Tuning a minibinder against a PilT domain protein

The starting design is a 66-residue minibinder that lays a strand, two helices and their adjoining loops against its target, a PilT protein domain protein from Methanomicrobiales. Every structure and binding effect here is a computed best guess, and none has been measured.

Target sequence, possibly one domain of the protein: MNIADLEEGTVFLDTNILLYAYTTTRFSLSCERLLEKIQAGDITGYINATVLDEFFHKALLTELYTEKHLSPREAIAYIKKYPEILLDLNTPYVMAREILEEYNLTVLETSNLPGDALLISQRYGLLFSDALHAASARNHHIDYFATNDRDFDRVDFLTLARPSAEPIS

Starting binder: MEEIEVKAELRRDKNGKKVAVLTGKKGDREETLIFPVPESFPLEFLKKDPEFLVWLMKDLFKPVLQ

Structure prediction before any mutation:
């Protein structure tokens, strides 16, 4: 189904939904509107810590690319040599704190899910982090799984909600 | 063969902010990603790491069932 059609219930957000909400793509507006419905309390939204980790990682590497002209490999080496640079990279931290605090999202515990995630990974051909997201949605009986990643199409216990495309203004 | 090819350019948005505009092509599919960059950000750097630009755009090109 289309995430624009969600008006109530529970939804787990895959990382790409947050990435689209924080950038400009043809999927961005539908993801922003979903976050607004969650913030308003019309829909109950969920992530796990691994979603936030994946979002923050991409945001951090993008910031080092744009502000310091560092490739991903150079960025990792630079942080290891000069860890205090993280004090100066405010935007990734501001975005991550907004996700944690401003949209009424619940961060699910995953400490008891790695075994289920390994089974899901093997059965459905998912990398571990994707399998952990699927396990999180199943374990917590979440109605919808919001993602643009079609690798989840093969996961028969998920009800997918996909972002809609709109022209970039 | 389904390689993502990325073309990058610098533009200014409606508010006058400098932005990078990435256009990715995978077969007949085309997607656009726009993000802000500093005023000092050089065009040459957009071409330095094409694999990173692909990594930024890959989620826009989810597999489509044939």
């Amino acid at each position: 189904m289309n995430i624009a059609d969600l008006e109530e219930g529970t939804v787990f957000l895959d990382t790409n939904i947050l990435l689209y909400a924080y950038t400009t793509t043809r999927f961005s507006l539908s993801c922003e509107r979903l976050l607004e419905k969650i913030q308003a309390g019309d829909i109950t939204g969920y992530i796990n810590a691994t979603v936030l980790d994946e979002f923050f990682h991409k945001a951090l590497l993008t910031e080092l690319y744009t502000e310091k002209h560092l490739s991903p490999r150079e960025a990792i080496a630079y942080i290891k040599k000069y860890p205090e640079i993280l004090l100066d990279l405010n935007t990734p931290y501001v975005m991550a704190r907004e996700i944690l605090e401003e949209y009424n999202l619940t961060v699910l515990e995953t400490s008891n899910l790695p075994g289920d995630a390994l089974l899901i990974s093997q059965r459905y051909g998912l990398l571990f982090s994707d399998a952990l997201h699927a396990a999180s949605a199943r374990n917590h009986h979440i109605d919808y799984f919001a993602t643009n990643d079609r690798d989840f199409d093969r996961v028969d216990f998920l009800t997918l909600a996909r972002p809609s495309a709109e022209p970039i203004s | 063969m389904e390689e993502i090819e990325v073309k990058a350019e610098l533009r200014r948005d409606k508010n006058g902010k400098k932005v990078a505009v990435l256009t990715g092509k995978k077969g007949d599919r085309e997607e656009t990603l726009i993000f802000p960059v500093p005023e000092s950000f050089p065009l040459e750097f957009l071409k330095k790491d094409p694999e990173f630009l692909v990594w930024l755009m890959k989620d826009l090109f989810k597999p489509v069932l044939q």

The binder's third strand runs along a target loop, where I34 makes a backbone hydrogen bond with target T24 and E31 forms a salt bridge with target R26. The next loop and first helix gather around target Y65, T66 and H69. The second helix stretches from target L61 and K58 across to Y20 and F27. This design is our first reference, and each candidate is built on the reference of the moment and compared with it.

Say we put K14Q/L60K into the binder, where K14 grazes target S169 and L60, in the second helix, nestles against target Y20, T25 and F27. Gain, loss, or no real change? A large predicted loss. The candidate cannot be placed reliably on the target. A charge in a largely aromatic patch is the likely trouble, though the swaps are not tested separately.

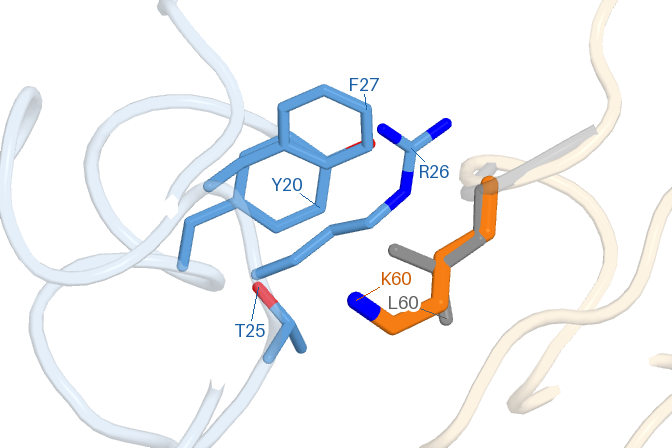
L60K laid onto the earlier pose near target Y20, T25, R26 and F27, with the old side chain gray, the new one orange and target residues blue. Throughout, dashed lines are the polar contacts of just the one model drawn; the discussion ignores those that don't recur across predictions.

Binder loop residue F41 rests against target Y65, T66 and H69, while L46 in the first helix only brushes that Y65. Does F41K/L46F weaken or strengthen the association? It is predicted to weaken it. Again no dependable pose emerges. Lysine may be a poor substitute for a nonpolar ring, but the extra bulk at 46 could also contribute.

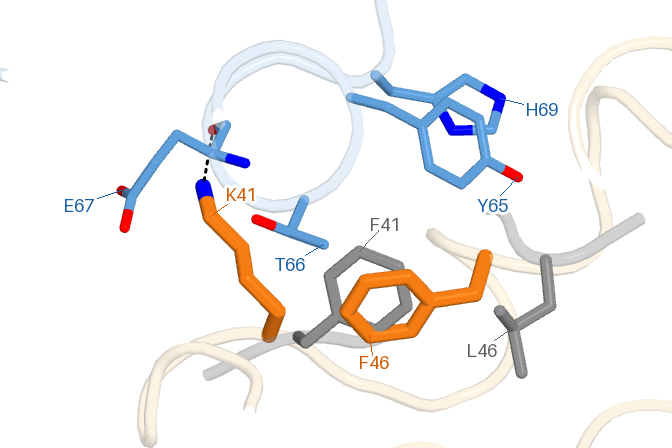
F41K/L46F beside target Y65, T66, E67 and H69.

P38S/F41Y changes the same phenylalanine and a loop proline that leans on target T66 and E67. Keep or toss? Either, as predicted binding is about the same, so the reference stays. S38 makes a backbone hydrogen bond with target E67, and Y41 bonds to the backbone of target Y65 while still touching T66 and H69. The added polar contacts may only repay the cost of shedding water.

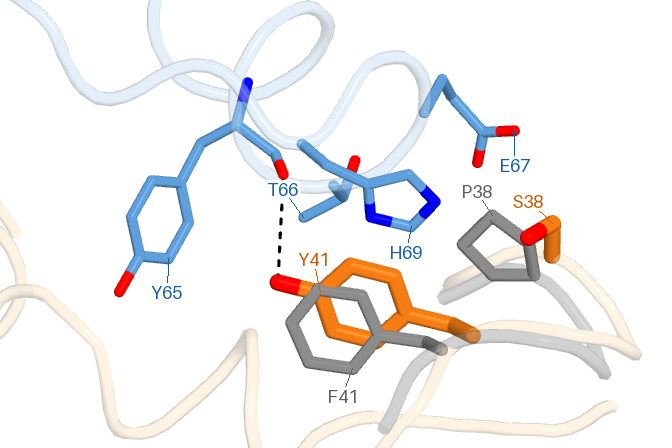
P38S/F41Y with target Y65, T66, E67 and H69.

Before we order L46Y, which replaces the leucine skimming target Y65, does it hurt binding? No, it is essentially neutral in the prediction, and is not carried forward. The tyrosine also only skims Y65, and binder F45 loses touch with target L70. There seems to be room for a ring here, but little for it to grip.

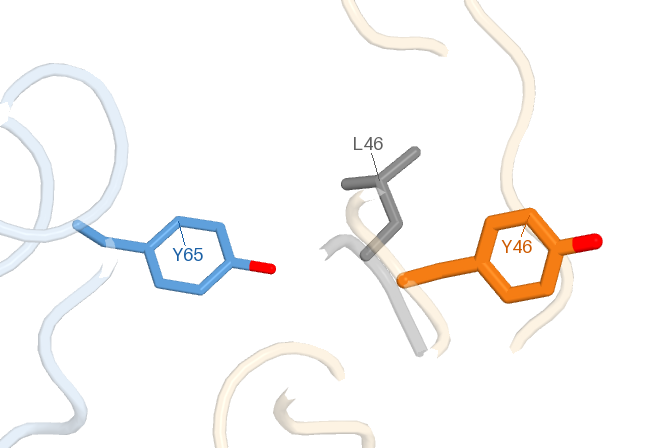
L46Y next to target Y65.

Binder V37 sits in the loop after the third strand, against target T66. Would V37S be a step backward? Yes, predicted binding worsens sharply. With no trustworthy pose, there are no new contacts to inspect. Valine's branched, nonpolar side chain may support the loop in a way that small, polar serine cannot.

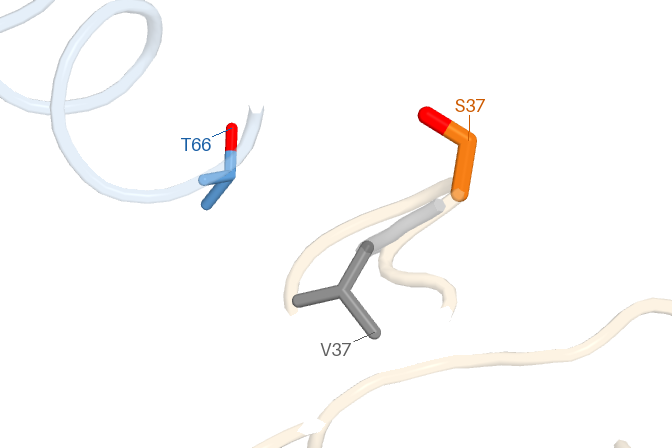
V37S laid onto the earlier pose beside target T66.

In the binder's first helix, F45 touches target Y65, H69 and L70 and has a backbone hydrogen bond to Y65. If we engineer in F45V, is that a gain, a loss, or no real change? A predicted gain, and this becomes the reference. V45 keeps the bond and the contacts with Y65 and H69 but leaves L70, and binder V37 slips off target T66. A smaller side chain may let the helix settle more comfortably, although the contacts alone do not explain the gain.

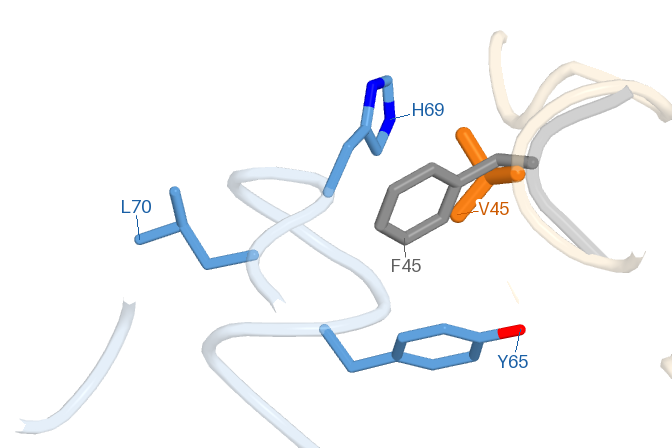
F45V among target Y65, H69 and L70.

L53, in the binder's second helix, lies against target Y65. Does L53N loosen or tighten the association? The prediction is that it loosens it. N53 hydrogen bonds to Y65, and binder L46 now presses on that tyrosine too. A polar bond apparently does not make up for leucine's nonpolar surface, and asparagine is also less suited to a helix.

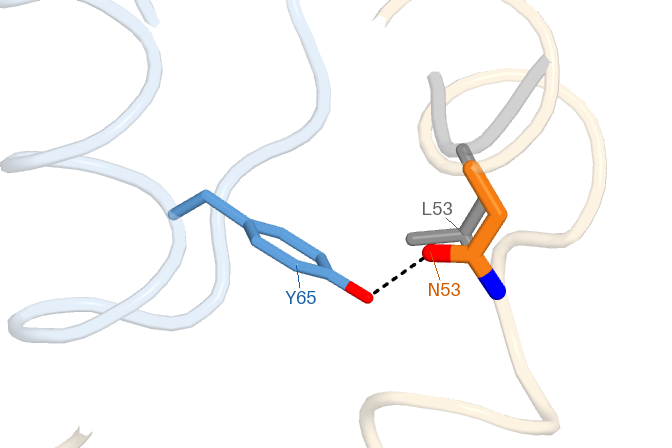
L53N alongside target Y65.

F35N/V45Y replaces a third-strand ring now touching target T66, plus the new valine against target Y65 and H69. Keep or toss? Toss, because modelled binding is far worse. N35 makes only glancing contact with target T23, T62 and T66. Y45 keeps its backbone bond but no longer rests on target Y65, and binder P42 leaves target H69. Lost nonpolar surface at 35 and renewed bulk at 45 could both matter.

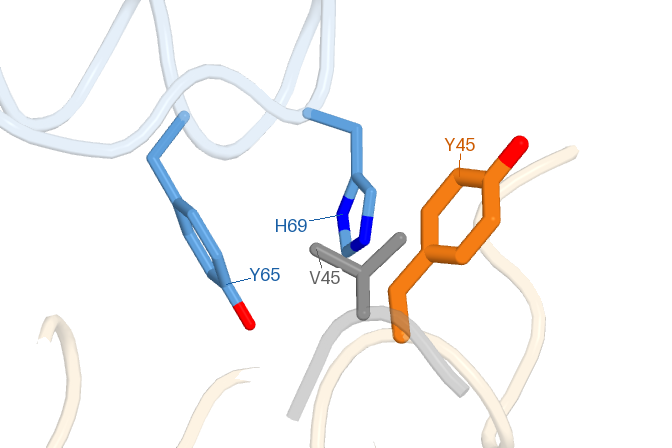
V45Y with target Y65 and H69.

Binder F52 fits among target L61, Y65 and P72, and L60 covers target Y20, T25 and F27. Before F52W/L60Q goes on the order sheet, does it hurt? Yes, binding is expected to suffer. W52 keeps its neighbors and adds target T62, whereas Q60 retains only T25. Losing the aromatic partners of position 60 seems the likelier cause, though tryptophan is not cleared.

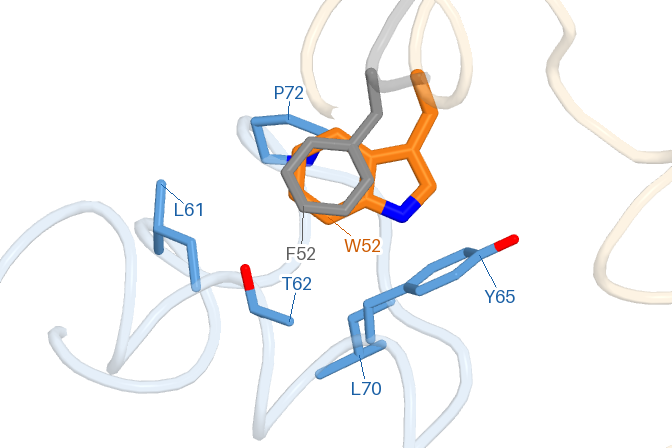
F52W amid target L61, T62, Y65, L70 and P72.

D49, between the binder's helices, touches target S71. Would D49Q set the binder back? No, the prediction is more like standing still, and the reference is unchanged. Q49 reaches target Y65 as well as S71, and binder F52 picks up target T62, but these additions appear to be worth little.

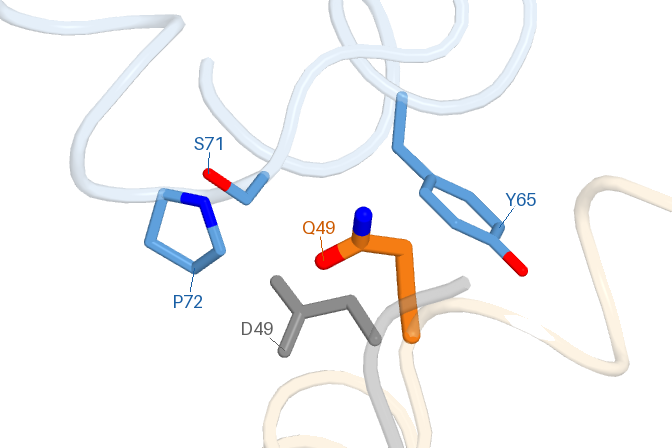
D49Q near target Y65, S71 and P72.

Suppose we make F41L/V64N, changing the ring against target Y65, T66 and H69 and a valine in the binder's tail with no lasting target contact. Gain, loss, or much the same? A large predicted gain, giving a new reference. L41 touches just T66, and N64 meets target R150. Binder V37 regains target T66, F35 shifts from T66 to T62, and L46 gains a backbone bond to Y65, while P42 leaves H69 and V45 stops resting on Y65. The loop and helix seem to reseat, but neither swap can take the credit alone.

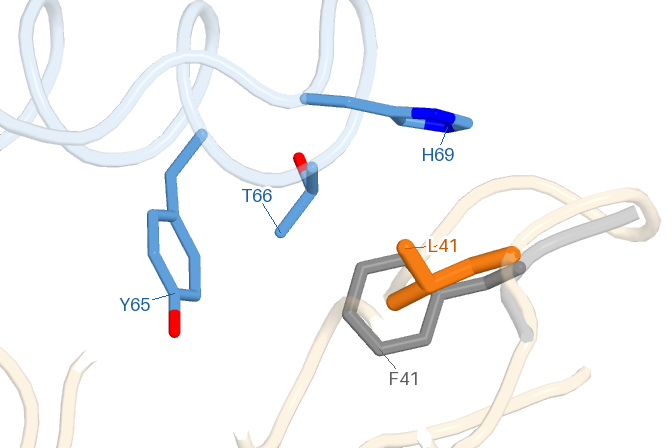
F41L beside target Y65, T66 and H69.

Binder K26, on the second strand, has no stable partner on the target, while W55 in the second helix spans target H57, K58 and L61. Does K26R/W55F weaken or strengthen the association? Neither, by the prediction, so the reference holds. The new arginine stays unengaged, and F55 keeps only K58, with a backbone hydrogen bond to it. Tryptophan's wider reach appears dispensable.

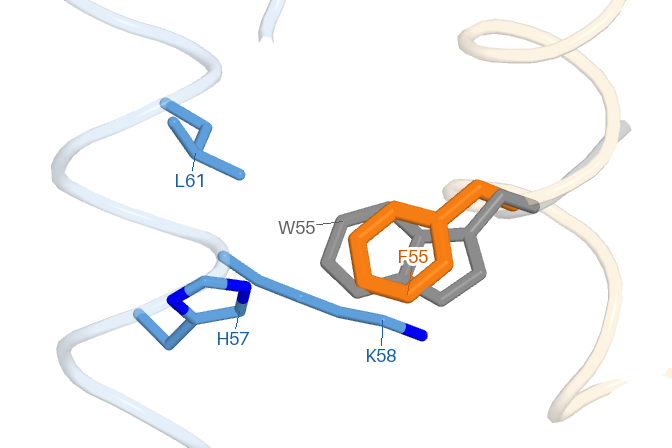
W55F with target H57, K58 and L61.

R29A/W55F pairs the same ring swap with the loss of a third-strand arginine that has no steady hold on the target. Keep or toss? Either, since computed binding hardly moves, and we leave it behind. A29 is also off the interface, and F55 again rests on and bonds to target K58. That supports the idea that a smaller ring suffices.

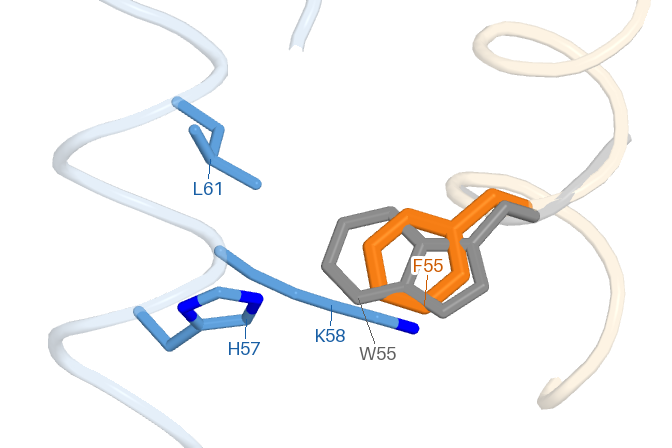
W55F, from R29A/W55F, near target H57, K58 and L61.

Before we order K26R/R29A, which combines those two binder positions outside the interface, does it do any harm? No, it is predicted to be about neutral, and the reference stands. Neither new side chain engages the target, which probably explains the result, although binder W55 gains a backbone bond to target K58.

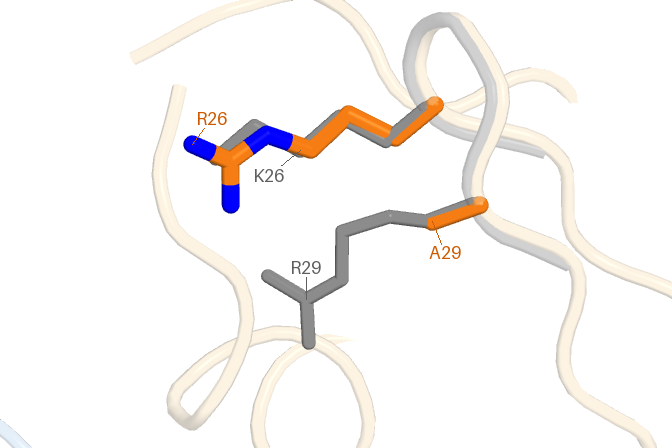
K26R/R29A, with no target residue close enough to draw.

Binder L46 now makes a backbone hydrogen bond to target Y65. Would L46V be a step backward? Yes, modelled binding worsens. V46 keeps that bond, but binder K48 loses its own backbone bond to Y65. Since tyrosine is tolerated here in the starting design, valine's short, early-branching shape may be what unsettles the helix.

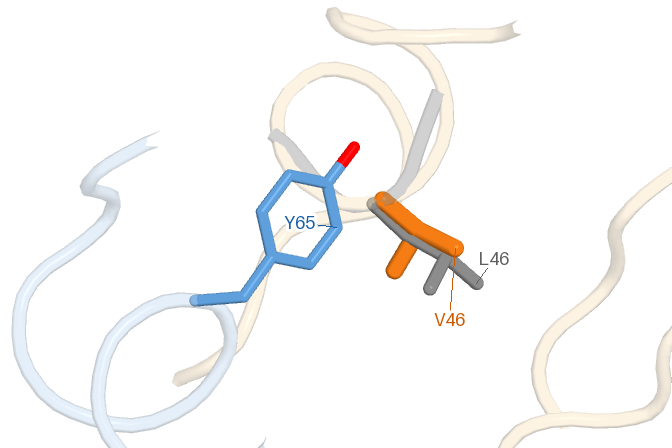
L46V next to target Y65.

Say we introduce K26R/N64Y, changing the binder's unengaged lysine and the tail asparagine that touches target R150. Gain, loss, or no real change? A predicted gain, and the candidate becomes the reference. Y64 hydrogen bonds to the target's R26, while the binder's own R26 remains unengaged. Binder K62 and P63 gain backbone bonds to target R150, and E31 meets target F27. Because K26R appears in two neutral candidates, the tyrosine is the likelier contributor, perhaps by anchoring the tail.

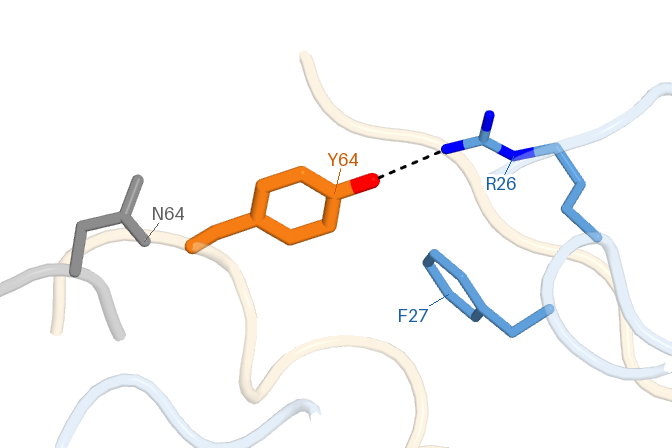
N64Y near target R26 and F27, with the old binder laid onto the new pose.

That candidate is the best overall. It differs from the start by K26R/F41L/F45V/V64Y and is predicted to bind far better, with a confidently modelled interface.

Final binder: MEEIEVKAELRRDKNGKKVAVLTGKRGDREETLIFPVPESLPLEVLKKDPEFLVWLMKDLFKPYLQ

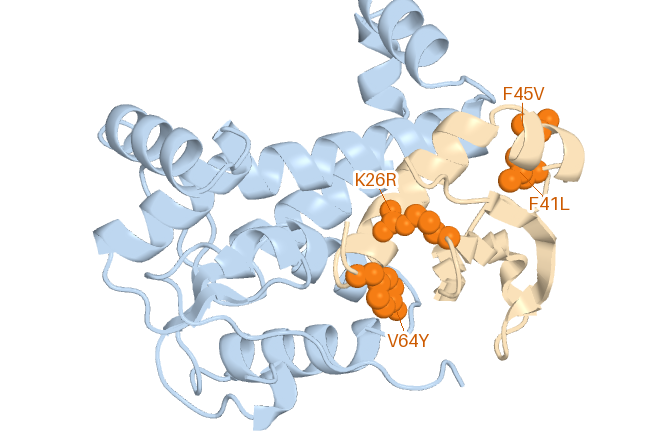
The whole final complex, with the target pale blue, the binder pale orange and the side chains that differ from the start as orange spheres.

So what does this target want? The predictions favor nonpolar binder side chains along the target's helical face: F35 at target T62, V37 and L41 at T66, and F52 among L61, Y65 and P72. They also favor leucine at binder position 60 against target Y20 and F27, though several of these preferences rest on paired swaps. Around this core, the best design keeps the backbone bond from binder I34 to target T24, and salt bridges from binder E31, K48 and D59 to target R26, E74 and K58, respectively, none of which is probed by a swap.

Near target Y65 and H69, modest size is favored, with valine at binder position 45 and, less certainly, leucine at 41. Leucine fares better than valine at 46 and asparagine at 53, either tryptophan or phenylalanine serves at 55, and a tyrosine at 64 that reaches target R26 looks useful. The predictions mainly warn against putting polar or charged side chains in place of the nonpolar ones at 37 and 53, and probably at 35, 41 and 60, even when a new hydrogen bond comes with the trade.